Student: The target is a glycosyltransferase subfamily 4-like N-terminal domain-containing protein from Bacteroidales.

Target sequence: MKKILFSDNSLRDLINFRGDIIDSYAQDGFEVILVAPKTCDYIPKRSNIRYIPIEMTRSGMNPFSELKYLKTLYGIYRNERPDYIFHYTIKPNIYGTIAARLCHIPSTAMIAGLGYVFNNNGLGSRIARSLYRFAMRFPQHILVLNSYNKEVILKERIATSGQVILLPGGEGINLVHFNN

Starting binder: DNELNNYYLFVLAELVEEGVDELEDAIRILEERGILTEDDDDHLTFRIDGESVTLTRRQVRAMFDFIRAFMDDDADEDDVHDKFDALLDAFDQ

Computed backbone of the complex, before any changes:
């Protein structure tokens, strides 16, 4: 049985926005693992869907919070050994991809929109763009939801054209055929 | 909504991409840019967008060494993992 892991910054967002792809893999007989902070009470009841909660990141924490998040994802990925990982939102896209690369697990990142990363000229935003560019060399694919975001990530050298998949209809694409 | 506020330690990745391969050169460059102050032989203070954090030289070296190994397409995988373990150990205190 193949194992697919979905990593996001919110369980509620996994369920509400990624639910169709999650259900599609579960219906196709995959073991499905959800990794996110517990931001809602609903947990899918299917026997082949598991949920691993992670702690929410606190604003204003010590400088080690990002490394703790990376260490946590690395531990989960090494122990679970999924065959493929999907990452959603900035922090899983960056640190989850680094963890997946360290574990030699192929991954896809979805970039829905990163306005603050690309609309600010502060030093912190420049570092964030560099770190994103650094991490996004490793995913097998990078999903974008519109042509504008595709143009931005290509122009900023965050992705190569061979990685990018445009999903104008949303997140409901079944990637099983794509990854087999 | 600033999910990435605590990743400023990865400023070293930008320098590695620019070809910096020695920690001493990275420190000098960051000092010239006003990003880093060498407080003493063992402590470095990073200042980014009004925030500051003080790290030991050991912590900064571990991060620099990990980033260099991780970004090197030809790196030995055991070396990359050793550097990652050393990074985790340096920040475990």
């Amino acid at each position: 049985m193949k194992k697919i892991l979905f990593s996001d910054n919110s369980l509620r967002d996994l369920i509400n926005f990624r639910g169709d792809i999650i259900d599609s893999y579960a219906q196709d007989g995959f073991e499905v693992i959800l990794v996110a902070p517990k931001t809602c009470d609903y947990i899918p009841k299917r026997s082949n869907i598991r949920y691993i909660p992670i702690e929410m990141t606190r604003s204003g924490m010590n400088p080690f919070s990002e490394l703790k998040y990376l260490k946590t994802l690395y531990g989960i990925y090494r122990n679970e050994r999924p065959d493929y990982i999907f990452h959603y939102t900035i922090k899983p896209n960056i640190y989850g991809t680094i963890a997946a690369r360290l574990c030699h697990i192929p991954s896809t990142a979805m970039i829905a929109g990163l306005g603050y990363v690309f609309n600010n000229n502060g030093l912190g935003s420049r570092i964030a763009r560099s770190l994103y560019r650094f991490a996004m060399r490793f995913p097998q694919h990078i999903l974008v939801l519109n042509s504008y975001n595709k143009e931005v990530i290509l122009k900023e050298r965050i992705a190569t054209s061979g990685q990018v998949i445009l999903l104008p209809g949303g997140e409901g694409i079944n990637l099983v055929h794509f990854n087999n | 909504d600033n999910e990435l506020n605590n990743y400023y330690l990865f400023v070293l990745a930008e320098l590695v991409e620019e070809g910096v391969d020695e920690l001493e050169d990275a420190i000098r460059i960051l000092e010239e840019r006003g990003i880093l102050t060498e407080d003493d032989d063992d402590h470095l203070t990073f200042r980014i967008d009004g925030e500051s954090v003080t790290l030991t030289r050991r912590q900064v070296r571990a991060m620099f060494d990990f980033i260099r190994a991780f970004m090197d397409d030809d790196a030995d995988e055991d070396d990359v993992h050793d550097k990652f373990d050393a990074l985790l150990d340096a920040f475990d205190q």

Every structure and effect on binding here comes from computation, not experiment.

Could L87Y/F91V weaken the interaction with the target?

Tutor: Yes, it likely weakens it greatly. Both positions lie in the binder's fourth helix and still meet target Leu67, with Val91 also reaching target Phe64. Valine offers less surface than phenylalanine and tyrosine adds polar bulk, so this hydrophobic patch may fit less well. The starting design remains the incumbent.

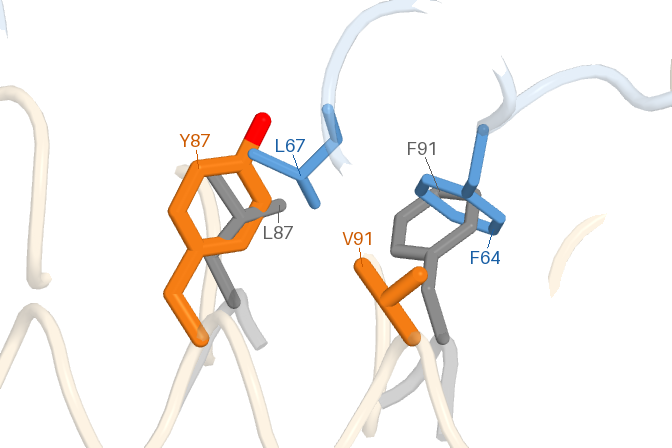
L87Y/F91V beside target Phe64 and Leu67, with old side chains gray, new ones orange and target residues blue. Throughout, dashed lines are the polar contacts of just the one model drawn; a bond that most other predictions lack is treated as absent in the text.

Student: Characterise the effect of E17F/E77Q/H81Y/F84I on binding.

Tutor: Very unfavourable: predicted binding suffers, with no reliable placement of the binder. In the incumbent, Glu77 forms a salt bridge with target Arg101, His81 hydrogen-bonds to the backbone of target Leu102, and Phe84 rests against target Leu70, Tyr74 and Leu102. Binder Glu17 has no steady contact. Altering so much of the fourth helix's face may be the trouble.

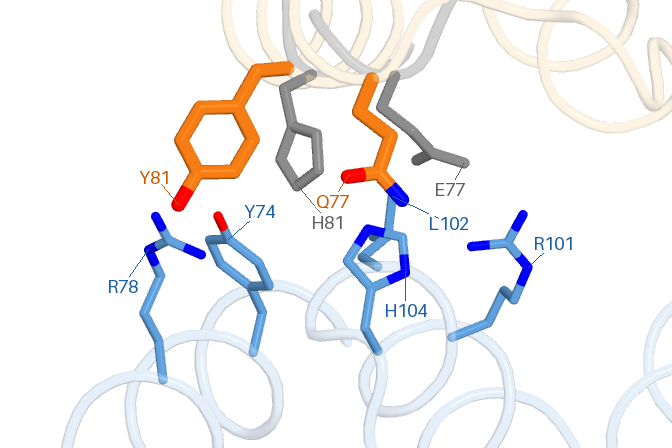
E77Q and H81Y, overlaid on the incumbent's pose, near target Tyr74, Arg101, Leu102 and His104.

Student: Suppose E14L/D49N/F66R/L88Y were present. Would this become a poorer binder?

Tutor: Yes, a far poorer one in the prediction, and its position is uncertain. Binder Asp49 originally hydrogen-bonds to the backbone of target Leu123 and Gly124, Leu88 lies against target Lys71, and Glu14 grazes target Ser130. Binder Phe66 sits near target Ile98 and Leu102, an oily setting that may suit arginine badly, though no change is isolated.

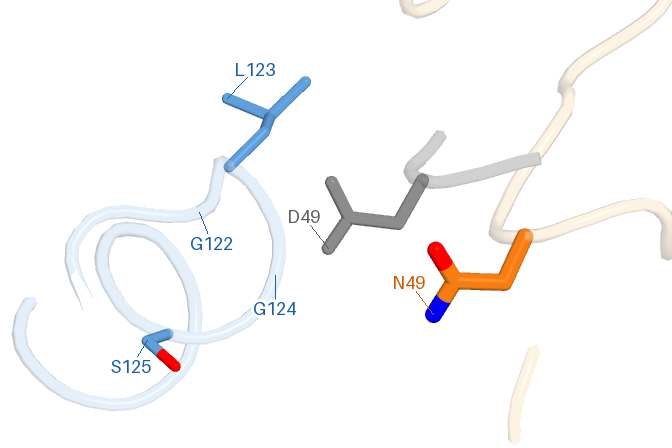
D49N, overlaid on the incumbent's pose, near target Gly122, Leu123, Gly124 and Ser125.

Student: State how N6Y/H81F alters the interaction.

Tutor: The modelled interaction is sharply diminished, leaving no dependable pose. In the incumbent, loop residue Asn6 hydrogen-bonds to target Ser65, and His81 to the backbone of target Leu102. Phenylalanine's side chain cannot make such a bond, and tyrosine is much bulkier than asparagine, so either change could be responsible.

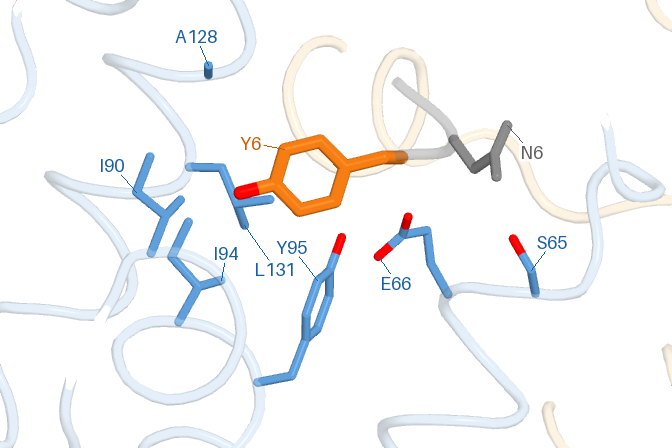
N6Y, overlaid on the incumbent's pose, near target Ser65, Glu66, Ile90 and Tyr95.

Student: Could D1E/E3K/M71L/L88Y weaken the interaction?

Tutor: Yes, it likely weakens it. Binder position 1 stays free, while Lys3 loses the backbone hydrogen bond that Glu3 makes to target Lys91, perhaps through repulsion between like charges. Binder Leu71 keeps methionine's contact with target Phe134, and Tyr88 adds target Phe64 to its contact with Lys71. Extra contacts need not mean a better design.

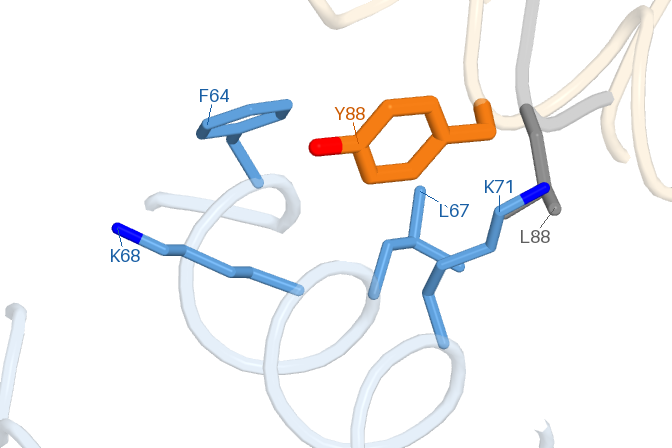
L88Y beside target Phe64, Leu67, Lys68 and Lys71.

Student: Characterise the effect of Y8E/E14F.

Tutor: Strongly unfavourable: computed binding suffers, and no trustworthy pose emerges. In the incumbent, loop residue Tyr8 only brushes target Ile127, and first-helix Glu14 only brushes target Ser130. Such light contacts do not explain the loss, although a new charge near isoleucine could be costly.

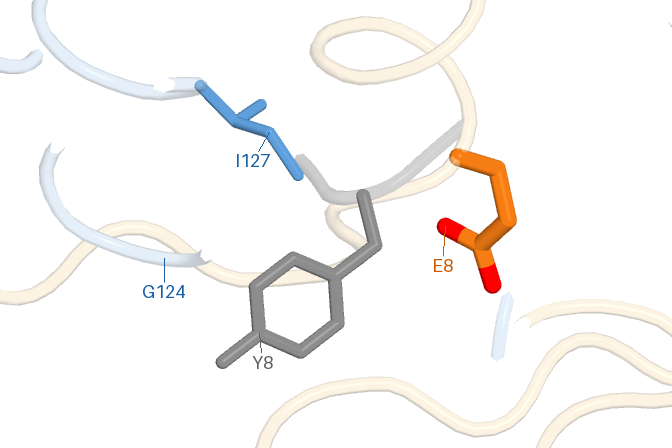
Y8E near target Gly124 and Ile127.

Student: Suppose N6S/V53A/F70R/L87V were present. Would this become a poorer binder?

Tutor: Yes, it is predicted to be much poorer, with no settled placement. Binder Phe70, in the third helix, originally nestles among target Ile98, Arg101, Leu102, Phe134 and Phe138. Arginine would bring a charge into that largely hydrophobic pocket, beside another positive charge. That is a plausible cause, but the other changes also shorten side chains facing target Ser65, Pro63 and Leu67.

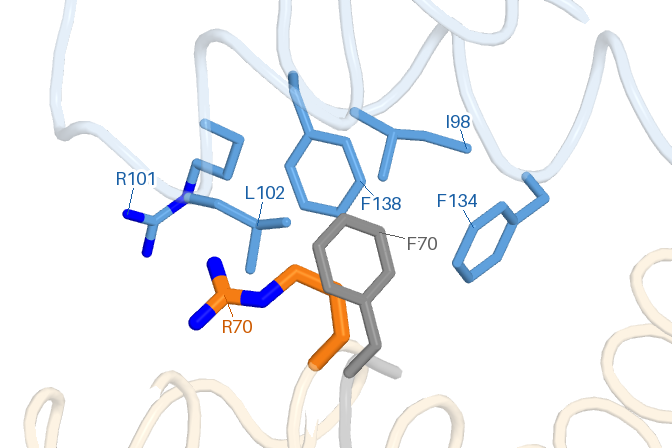
F70R among target Ile98, Arg101, Leu102, Phe134 and Phe138.

Student: State how Y8F/E77D alters the interaction.

Tutor: It leaves the predicted interaction about unaltered, although the pose shifts. Binder Phe8 gives up tyrosine's faint contact with target Ile127. The shorter binder Asp77 loses the salt bridge to target Arg101 but still hydrogen-bonds to target His104, suggesting that the bridge is dispensable. The starting design is still the incumbent.

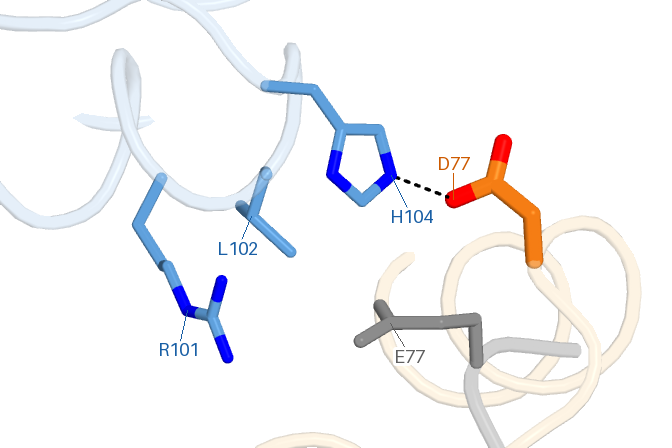
E77D beside target Arg101, Leu102 and His104.

Student: Could N5G/E14F weaken the interaction?

Tutor: Unlikely; it should strengthen it, and this becomes the incumbent. Binder Phe14 lies against target Ile127 and Ser130, where glutamate merely grazed the serine. Binder Gly5, replacing an asparagine without steady contacts, comes close to target Gly60, Met61, Glu66 and Tyr95. Glycine may let the loop settle while the ring covers hydrophobic surface. E14F also appeared in a much poorer design with Y8E, so it is no guarantee of improvement.

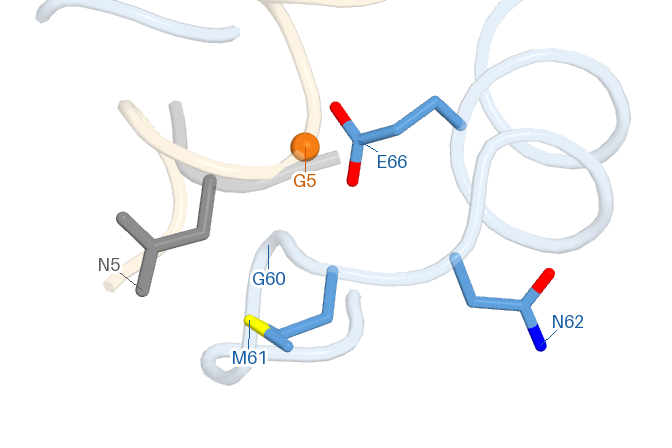
N5G near target Gly60, Met61, Asn62 and Glu66.

Student: Characterise the effect of F70H/F84Y.

Tutor: Very unfavourable: modelled binding suffers, and the binder cannot be placed reliably. In the incumbent, Phe70 occupies the pocket around target Ile98 and Phe134, while Phe84 meets target Leu70, Tyr74 and Leu102. Both replacements keep a ring but add polar atoms, suggesting that at least one site needs a nonpolar side chain.

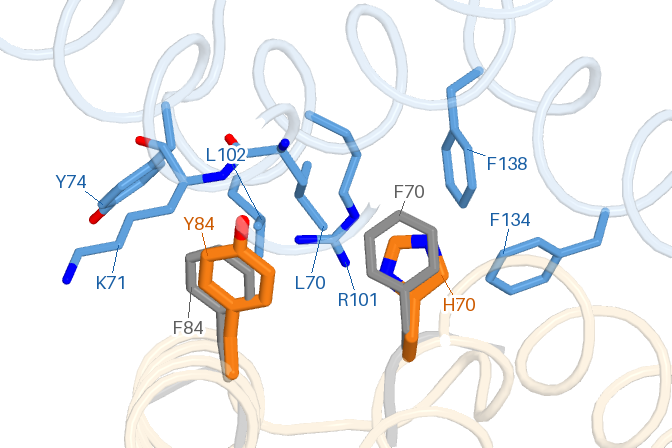
F70H/F84Y, overlaid on the incumbent's pose, near target Leu70, Tyr74, Leu102, Phe134 and Phe138.

Student: Suppose F14E/E77D were present. Would this become a poorer binder?

Tutor: No, it should be about as good as before. Binder Glu14 keeps target Ser130 but loses Ile127, and binder Asp77 again drops the bridge to target Arg101 while bonding to His104. The ring at position 14 therefore seems inessential, which hints that Gly5 matters in the earlier gain. The incumbent stays.

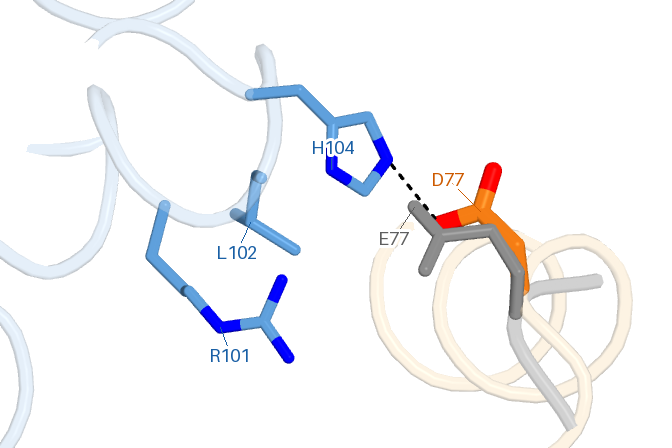
E77D near target Arg101, Leu102 and His104.

Student: State how D49N/I67T alters the interaction.

Tutor: The computed interaction is essentially unaltered. Loop residue Asp49 hydrogen-bonds to target Tyr116 in this incumbent, whereas Asn49 has no lasting partner. In the binder's third helix, Thr67 just reaches target Phe134, where isoleucine had no steady contact. The lost bond appears to matter little, and neither change is kept.

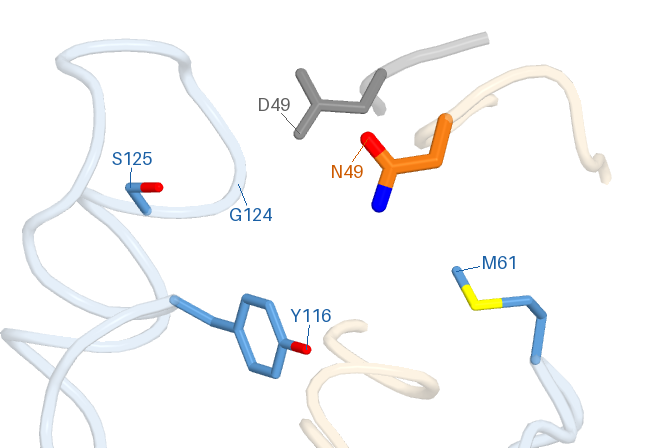
D49N near target Met61, Tyr116, Gly124 and Ser125.

Student: Could L15A/R33E/I35L/M71Q weaken the interaction?

Tutor: Unlikely; it should strengthen it, and all four changes enter the incumbent. Glu33, in the binder's second helix, forms a salt bridge with target Arg126 and touches Leu123, where arginine had no steady partner. Binder Leu35 adds target Ile127 to its contact with Leu123. Binder Gln71 stays against target Phe134, and its backbone hydrogen-bonds to target Arg137. Binder position 15 remains uninvolved. Better charge matching is a plausible contributor, but the credit cannot be divided.

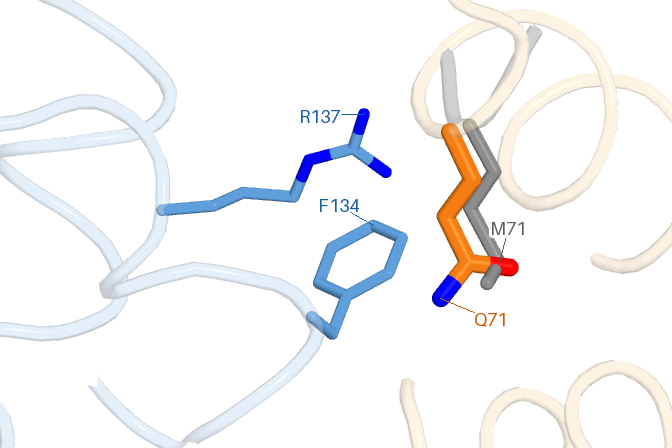
M71Q beside target Phe134 and Arg137.

Student: Characterise the effect of Q59L/H81T.

Tutor: Unfavourable: predicted binding suffers. Leu59, in the binder's third helix, makes fuller contact with target Phe64 than glutamine does. However, binder Thr81 only skims target Tyr74 and Leu102, losing histidine's hydrogen bond to the Leu102 backbone. Threonine is probably too short, which fits the poor showing of the other designs that replace His81.

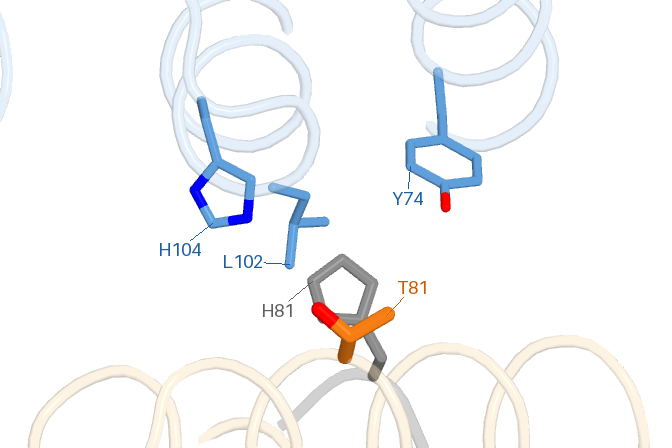
H81T near target Tyr74, Leu102 and His104.

Student: Suppose L4V/F10W were present. Would this become a poorer binder?

Tutor: No, it is expected to be about as good. In the binder's opening loop, Val4 loses leucine's contact with target Ala128. Binder Trp10 keeps phenylalanine's contacts with target Tyr95, Ile98, Leu131 and Phe134 and adds a hydrogen bond to Tyr95. The site seems to accommodate a larger ring, but the incumbent stays.

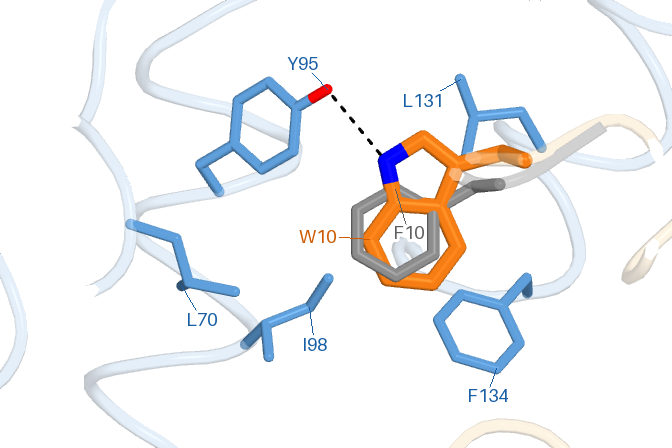
F10W among target Leu70, Tyr95, Ile98, Leu131 and Phe134.

Student: State how I67T/E77D alters the interaction.

Tutor: The predicted interaction is enhanced, making this the incumbent. Binder Thr67 meets target Phe134, as isoleucine now does, and binder Asp77 trades the bridge to target Arg101 for a hydrogen bond to His104. Elsewhere, the backbone of binder Leu9 bonds to target Glu66, and binder Phe10 reaches target Leu70. Both changes appeared earlier in neutral designs, so the gain may depend on their pairing or on the changed background.

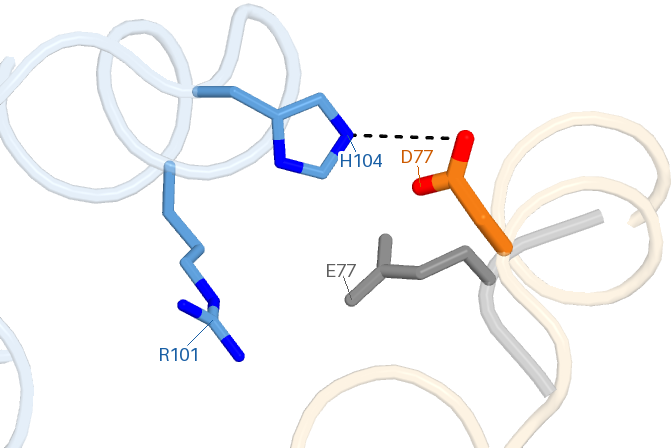
E77D beside target Arg101 and His104.

Student: Could D49L/E51I weaken the interaction?

Tutor: Unlikely; it should stay similar. Binder Leu49 rests against target Tyr116, where aspartate only brushed target Gly124. Ile51, in the binder's third strand, meets target Met61 just as glutamate does. Making this region more hydrophobic brings no evident benefit, so neither change is kept.

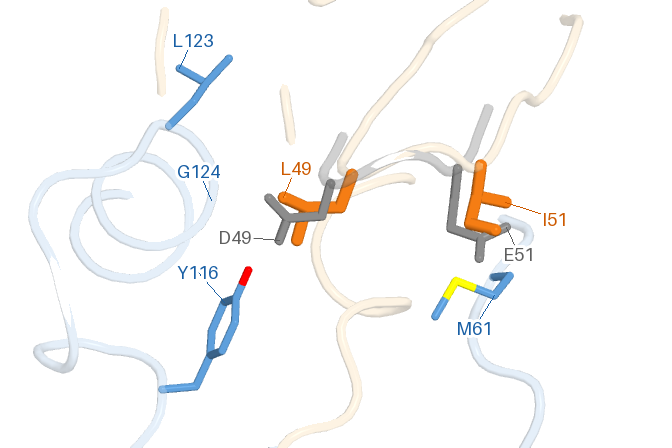
D49L/E51I near target Met61, Tyr116, Leu123 and Gly124.

Student: Which design is best overall, and what does this target want?

Tutor: The best carries N5G/E14F/L15A/R33E/I35L/I67T/M71Q/E77D. It is predicted to bind far better than the start, with a confidently modelled interface.

Final binder: DNELGNYYLFVLAFAVEEGVDELEDAIRILEEEGLLTEDDDDHLTFRIDGESVTLTRRQVRAMFDFTRAFQDDDADDDDVHDKFDALLDAFDQ

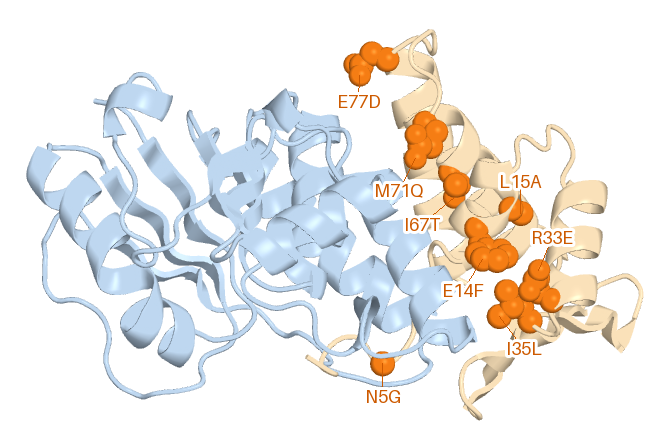
The final complex, with the target pale blue, the binder pale orange and side chains that differ from the start as orange spheres.

Tutor: The predictions favour a broad hydrophobic core. Binder Phe70 fills the pocket of target Ile98, Leu102, Phe134 and Phe138, while binder Phe84, Leu87, Leu88 and Phe91 cover the target helix from Pro63 to Tyr74. An aromatic residue at binder position 10 meets target Tyr95 and Ile98, and binder Phe14 and Leu35 cover target Ile127.

Around that core, they favour matched polar groups: binder His81 for the backbone of target Leu102, Asp77 for target His104, Glu33 for target Arg126, and Gln71 for target Arg137. Binder Glu17 and Asp73 also pair with target Arg133 and Arg137, so acidic side chains suit this arginine-rich rim. Glycine seems to suit binder position 5, while positions 49 and 51 appear tolerant.

The predictions argue against charged or polar residues at binder position 70, and against replacing Asn6, His81 or the fourth helix's hydrophobic contacts. Those changes always came with others, so each warning is an inference.